The target is a HEPN domain-containing protein from Thermococcus.

Target sequence: MKTDVKDWIRKADEDLKASEILLEQNLYALSCFHAQQAVEKYLKAFLLEHDREISKTHNIKFLLNQCCEIDKSFRELFKSGVHYLTEYAVEVRYPGIYEPDREEAKDALRLAKVVKEFVLRKLMEE

Starting nanobody, numbered sequentially along the chain: QVQLVESGGGSVQPGGSLRLSCVVSGYTSELLASGWFRQVPGKGLEWVSGIRSISGRTYYADSVKGRFTISQDNAKNTVYLQMNSLKPEDTAMYYCAAVILTPSGSGSYIYWGKGTQVTVSS

Computed backbone of the complex, before any changes:
């Protein structure tokens, strides 16, 4: 695993931990945001390990499609609904629209953990 | 350019039904969320219902829960609000709103339609 890939994984782990702590503190919107950030960084780490250019995007669907171009097994993450996390990609306050509840934040964190395990396994298959 | 065009407003008696439509066009990236707000003259803007466009999760204000249903047809870029069991209190100008990811994917903007009038009266 390349040094810069290890740096991306470390930062993704920090976001995952932040998501978990924020969920425990009933800060559900922030928990979802950090779950999305963790997934984004895990996917970018995989792309970087395979010498792909890293876009400055928060769109998880786009990143998953790029990963699928390298390894079709990433389609399993689409089946799990990981691309739904794009909905949390930006923290923008829209008074009165809606905010994530506890169950939504728990699901986002669960998906981020699934992505972590999936990506780390793939990075070890060299 | 992003445009939101509402339709389906009108007059109806109490207990009646209306279906509002909102066509969202002119974006190149990802539609993240859509929703409906309403405003009675002299009062503030009230959130009515929302839908997360990718996951399909739906949300309702307590005042409309069980009577209104939000849905979407992403192939037609259209968001719907089915309004059943209408009450005089539902009389308002109804506005569609959409949250759209910037082309770079680094932010989002909210866009508003011009509104469609719903009048519920005997």
């Amino acid at each position: 695993m390349k040094t810069d890939v290890k740096d991306w994984i470390r930062k993704a782990d920090e976001d995952l931990k932040a998501s978990e702590i924020l969920l425990e503190q009933n800060l559900y919107a922030l928990s979802c945001f950090h779950a999305q950030q963790a997934v984004e960084k895990y996917l970018k780490a995989f792309l970087l390990e395979h010498d792909r250019e890293i876009s400055k995007t928060h769109n998880i669907k786009f990143l998953l499609n790029q990963c699928c171009e390298i390894d079709k097994s990433f389609r399993e993450l689409f089946k799990s609904g990981v691309h739904y996390l794009t909905e949390y990609a930006v923290e923008v306050r829209y008074p009165g629209i809606y905010e994530p509840d506890r169950e939504e934040a728990k699901d986002a964190l669960r998906l981020a953990k699934v992505v972590k395990e999936f990506v780390l396994r793939k990075l070890m298959e060299e | 350019q992003v445009q939101l065009v509402e339709s389906g407003g009108g007059s109806v008696q109490p207990g009646g039904s209306l279906r509002l439509s909102c066509v969202v066009s002119g974006y190149t990236s990802e539609l993240l969320a859509s929703g409906w707000f309403r405003q009675v003259p002299g009062k503030g803007l009230e959130w009515v219902s929302g839908i997360r466009s990718i996951s399909g999760r739906t949300y309702y204000a307590d005042s409309v829960k069980g009577r209104f249903t939000i849905s979407q047809d992403n192939a037609k870029n259209t968001v719907y609000l089915q309004m059943n069991s209408l009450k005089p209190e539902d009389t308002a100008m109804y506005y569609c709103a959409a949250v759209i990811l910037t082309p770079s994917g680094s932010g989002s903007y909210i866009y508003w339609g011009k509104g469609t009038q719903v009048t519920v009266s005997s």

All structures here are computed, and every verdict on binding is a prediction drawn from them rather than a measurement.

The first trial combines G50→A, G56→D and R57→K in CDR2, which together are expected to weaken the complex with the target. In the starting design, the two glycines only graze target Y98 and E87, while binder R57 rests against target E104 and forms a salt bridge with target D107. The variant has no reliable modelled pose. An aspartate near the acidic E87 could be unfavorable, but no mutation is isolated. The starting design remains the running best.

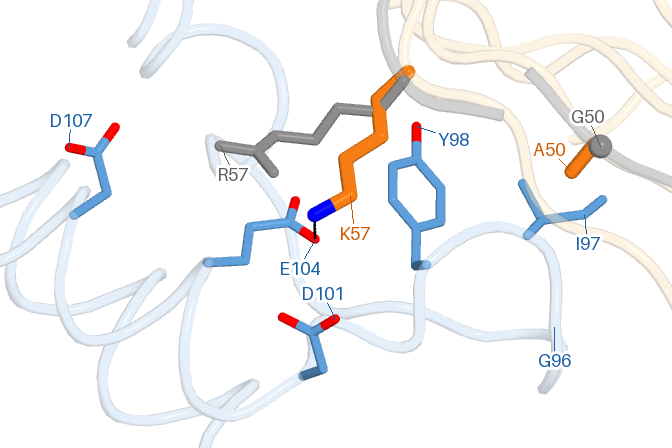
R57→K and G50→A near target Y98, E104 and D107, with old side chains gray, new ones orange and target residues blue. Throughout, dashed lines are the polar contacts of just the one model drawn; some don't hold up in repeat predictions, and the text doesn't count them.

After A33→G, R52→K and S55→T, the modelled interface is plausibly far less stable. Binder A33 in CDR1 originally contacts target Y98. In CDR2, R52 lies against target E87, Y88 and Y98 and pairs with E104, while S55 touches target Y84 and hydrogen-bonds to E87. Lysine keeps the charge but lacks arginine's flat, multi-donor tip, which may matter here. The new contacts cannot be placed with confidence, and all three mutations are dropped.

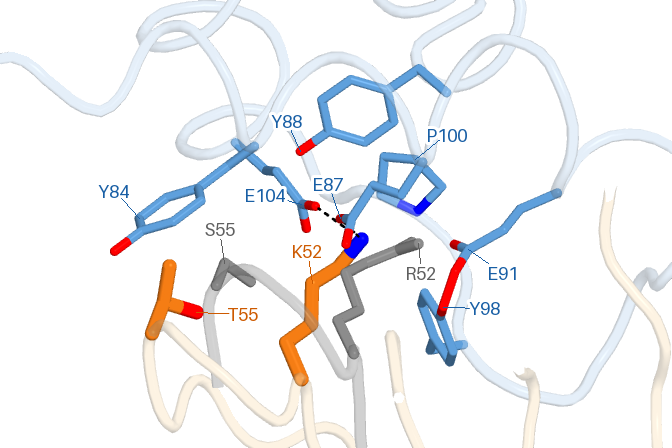
R52→K and S55→T near target Y84, E87, Y88 and E104.

The next trial pairs A33→G with V99→N and L101→R in CDR3, and the binder's predicted hold is much looser. Glycine removes the methyl group that meets target Y98. The other mutations put polar groups where binder V99 skims target Y94 and I97 and binder L101 touches target N59. Lost nonpolar contact is a possible cause, though no dependable pose emerges to show it. The running best is unchanged.

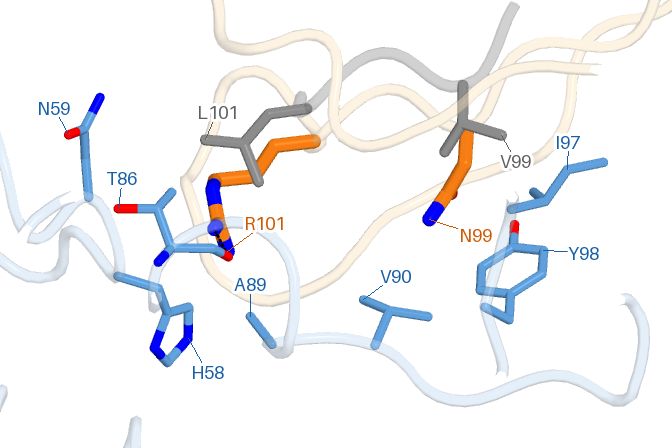
L101→R and V99→N near target N59, I97 and Y98.

L101→V alone renders the binder less potent at binding the target, by prediction. The leucine reaches target N59, and the shorter, branched valine may fall short or fit the loop less well. The model leaves its position uncertain, and leucine stays.

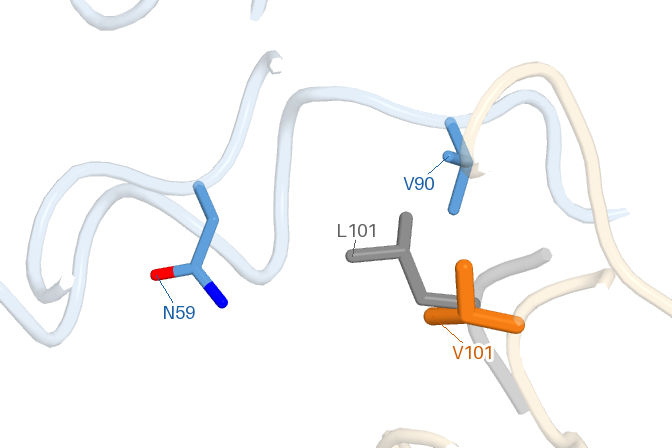
L101→V beside target N59 and V90.

I54→L in CDR2, with S104→D and I110→D in CDR3, is expected to strengthen the complex. Binder L54 keeps the contacts with target Y84 and E87, including a backbone hydrogen bond to E87, but gives up those with H83 and T86. Binder D104, like the serine, sits at the fringe near target T57. Position 110 trades contact with target Y94 for a salt bridge with R93, a natural partner for aspartate.

Elsewhere, binder E30 pairs with target K61, framework F37 meets target Y94, and the backbone of binder S108 bonds to target R93. The new charge pairs may explain the gain, although no mutation can be credited alone. This design becomes the running best.

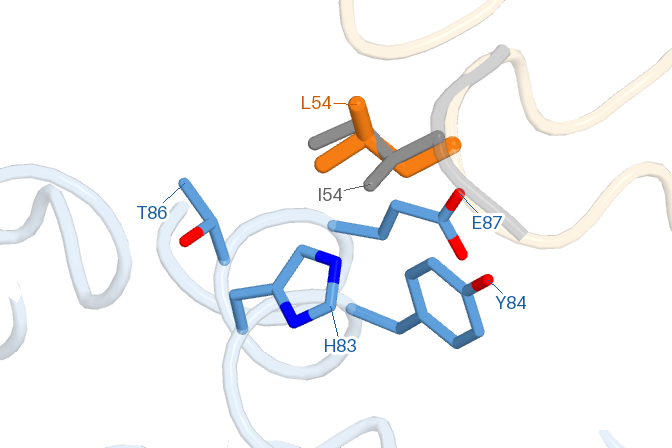
I54→L beside target H83, Y84, T86 and E87.

With R57→Y and S106→T added, the modelled interface is plausibly more stable. Binder R57, which by now forms its salt bridge with target E104, gives way to a ring that lies against the same residue. In CDR3, T106 contacts target K56, whereas the serine only brushed H58. Binder S53 also gains a backbone hydrogen bond to target E87, and binder Y59 reaches target E99. Better packing may outweigh the lost charge pair. Both mutations are carried forward.

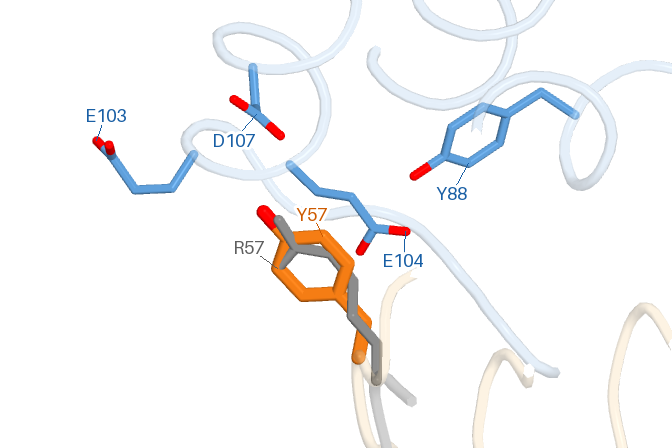
R57→Y near target Y88, E103, E104 and D107.

The combination of S34→M, Y57→H and S108→L gives a looser predicted hold. Binder M34 in CDR1 preserves the backbone hydrogen bond to target Y98, and H57 still touches target E104. The clearest difference is in CDR3: S108 contacts target V90 and hydrogen-bonds to R93 through both backbone and side chain, while leucine merely leans on R93. Losing those bonds may contribute, and the running best stands.

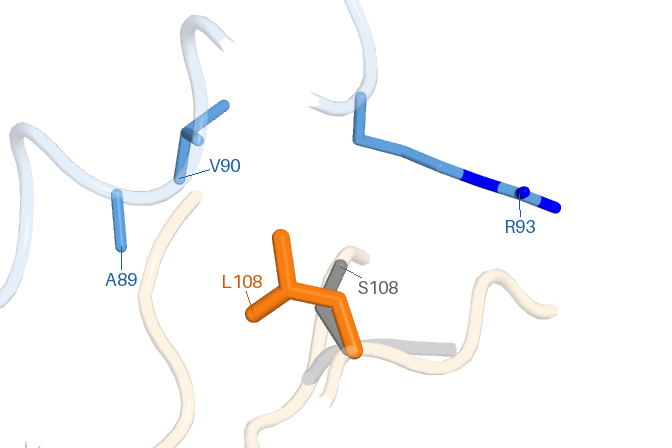
S108→L beside target A89, V90 and R93.

L54→G is predicted to render the binder neither more nor less potent. Glycine loses the packing against target Y84 and E87 but retains the backbone hydrogen bond to E87. Binder L101 replaces L32 against target T86, the bond from binder S53 to target E87 disappears, and binder S55 leaves target Y84. The leucine side chain thus seems dispensable, but with no gain from removing it, the running best keeps L54.

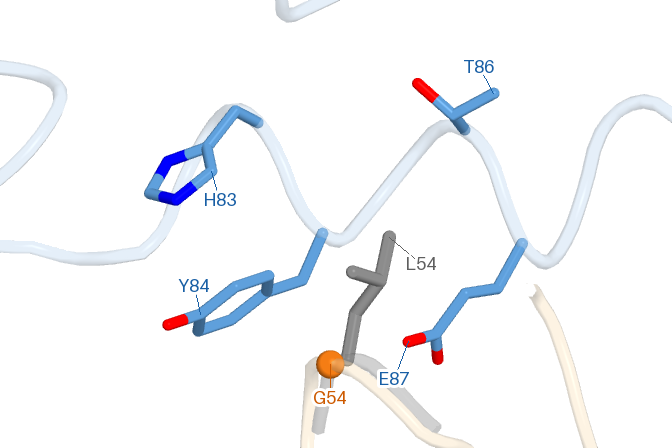
L54→G beside target H83, Y84, T86 and E87.

E30→P and S55→P together are expected to weaken the complex greatly. In CDR1, the salt bridge from E30 to target K61 is reduced to a glancing contact with target N59. Binder P55 makes no lasting contact, and proline has neither the hydroxyl nor the backbone NH that serine can offer target E87. Binder R52 switches from bonding with the backbone of E87 to a salt bridge with its side chain, which apparently does not compensate. Neither proline is kept.

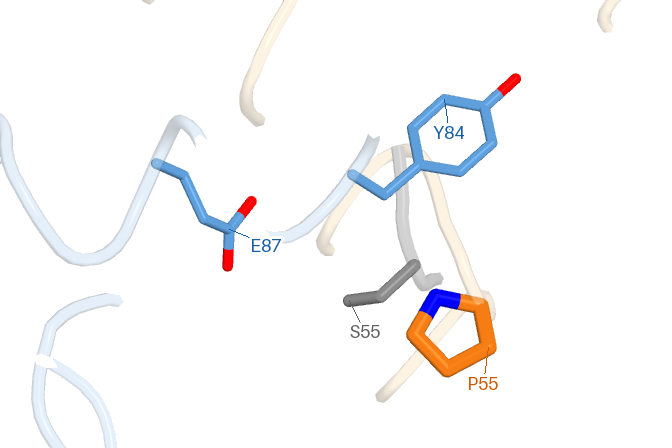
S55→P beside target Y84 and E87.

Following L54→V and S55→A, the modelled interface is plausibly much less stable. Valine touches target H83 and Y84, and alanine still meets Y84, but both positions lose their hydrogen bonds to target E87, as does binder S53. Since glycine at 54 is tolerated while positions 54 and 55 both lose their bonds only here, this polar network looks more important than side-chain bulk. Either mutation could be disrupting it, and both are discarded.

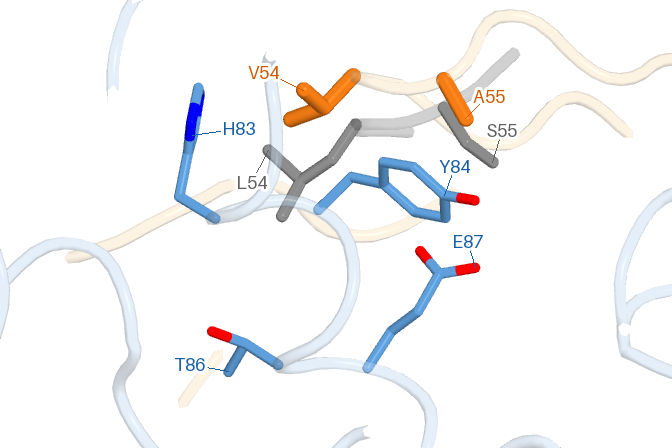
L54→V and S55→A beside target H83, Y84, T86 and E87.

For Y57→P, S108→T and D110→I, the predicted effect is a looser hold. Binder P57 hardly reaches target E104. Binder T108 keeps the contact with target V90 but loses the hydrogen bonds to R93, despite its hydroxyl. Binder D110 is only loosely near target R93 and Y94 in the running best, so its salt bridge seems variable, and isoleucine finds no stable partner. The losses may add up, and the running best is retained.

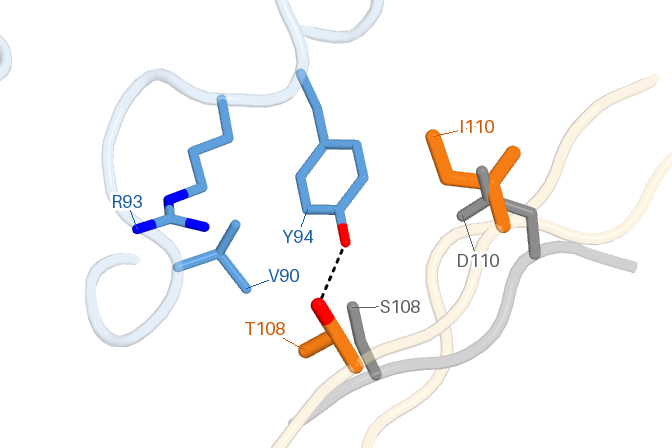
S108→T and D110→I near target V90, R93 and Y94.

E30→P, G35→D and D110→W render the binder far less potent in the prediction. Some contacts appear: D35 in CDR1 touches and hydrogen-bonds to target Y98, which glycine scarcely reached, and binder W110 settles against target Y94. However, the salt bridge to target K61 is lost again, along with the contact of binder F37 with target I97 and the backbone bond of binder D104 to target T57. An acid near the aromatic patch may also be costly to bury. None of the three is adopted.

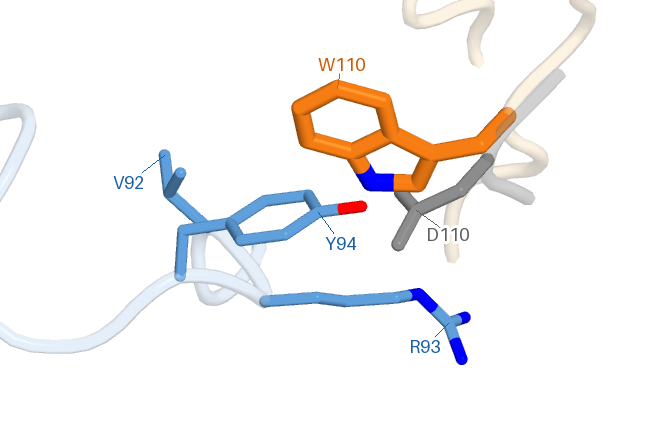
D110→W beside target V92, R93 and Y94.

G50→E, Y59→S and G107→D are expected to weaken the complex substantially. In CDR2, Y59 lies against target Y98 and E99 and hydrogen-bonds to E104, and the small serine keeps none of this. Binder E50 gains a bond to the backbone of target Y98, while binder D107 only grazes target R93. Binder F37 and R52 also lose contact with target I97 and Y88, respectively. The missing ring and extra charge on an acidic surface are both possible causes. The running best carries on unaltered.

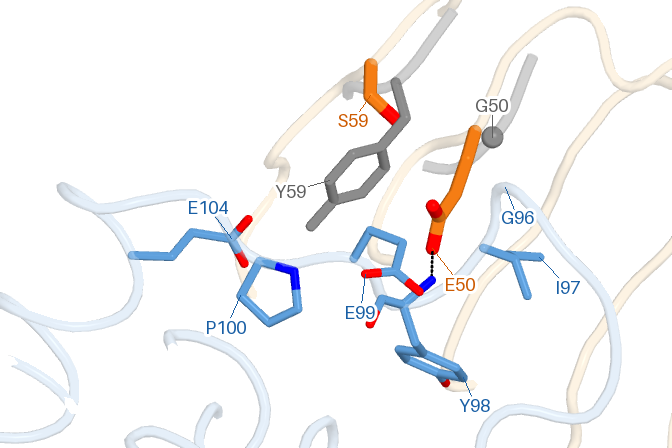
Y59→S and G50→E near target I97, Y98, E99 and E104.

After L54→E alone, the modelled interface is plausibly less stable. Glutamate keeps the contact with target Y84 and the backbone bond to E87, but no longer packs against E87. Binder L32 and S53 lose their contacts too, as they do with the tolerated glycine. Repulsion between the new carboxylate and target E87 is therefore the likelier explanation, and leucine is kept.

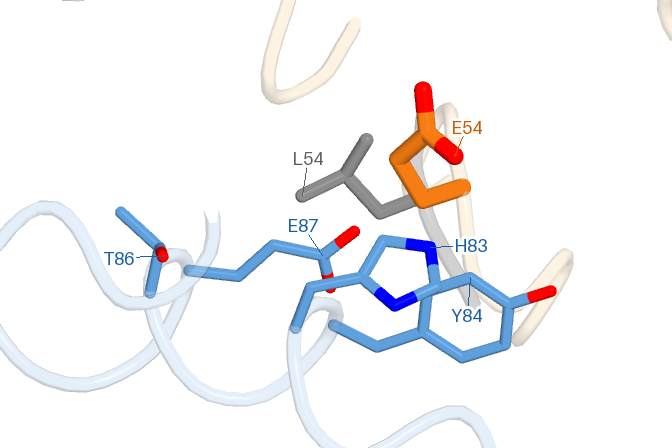
L54→E beside target H83, Y84, T86 and E87.

With A33→V, the predicted hold is tighter. Like alanine, valine sits against target Y98, and framework W47 now contacts that ring as well. The two extra methyl groups probably fill out a hydrophobic pocket around the tyrosine. The mutation joins the running best.

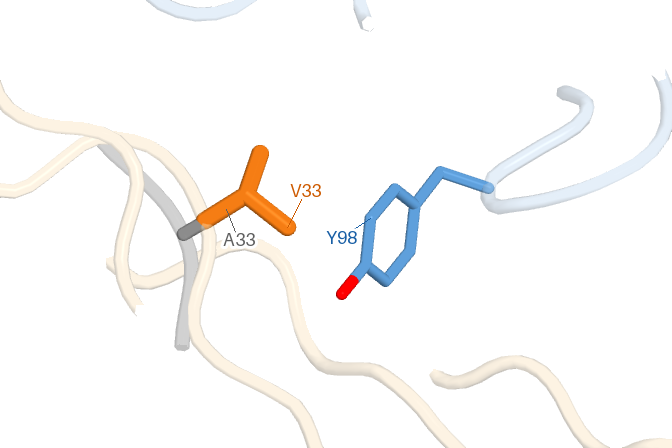
A33→V beside target Y98.

The best design overall carries A33→V, I54→L, R57→Y, S104→D, S106→T and I110→D. It is predicted to bind far better than the starting design, with moderate confidence in its modelled interface.

Final sequence: QVQLVESGGGSVQPGGSLRLSCVVSGYTSELLVSGWFRQVPGKGLEWVSGIRSLSGYTYYADSVKGRFTISQDNAKNTVYLQMNSLKPEDTAMYYCAAVILTPDGTGSYDYWGKGTQVTVSS

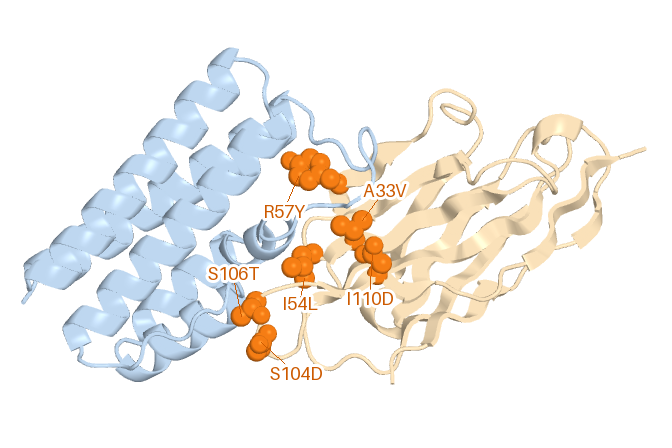
The whole final complex, with the target pale blue, the binder pale orange and the side chains that differ from the start as orange spheres.

The predictions favor a binder that surrounds target Y94, I97 and Y98 with nonpolar and aromatic side chains, supplied here by V33, F37, W47, Y59 and W112. Valine at 33 is the only gain traced to a single mutation. Target E87 favors hydrogen-bond donors, namely the backbone of binder residues 53 to 55 and the hydroxyl of S55. Target E104 is met by the charge of binder R52, the hydroxyl of Y59 and the ring of Y57.

Around this core, the favored design places acids opposite basic residues, with binder E30 at target K61 and D110 at target R93. It keeps a small serine at 108 beside target V90, and leucine rather than valine at 101 beside target N59. Binder residues 104 to 106 run along target K56, T57 and H58, partly through backbone hydrogen bonds.

Binder position 54 tolerates leucine or glycine, but the predictions disfavor glutamate there. They also disfavor designs that replace S55, R52 or Y59, put glycine at 33 or put proline at 30, although each of those mutations is seen only in combination with others.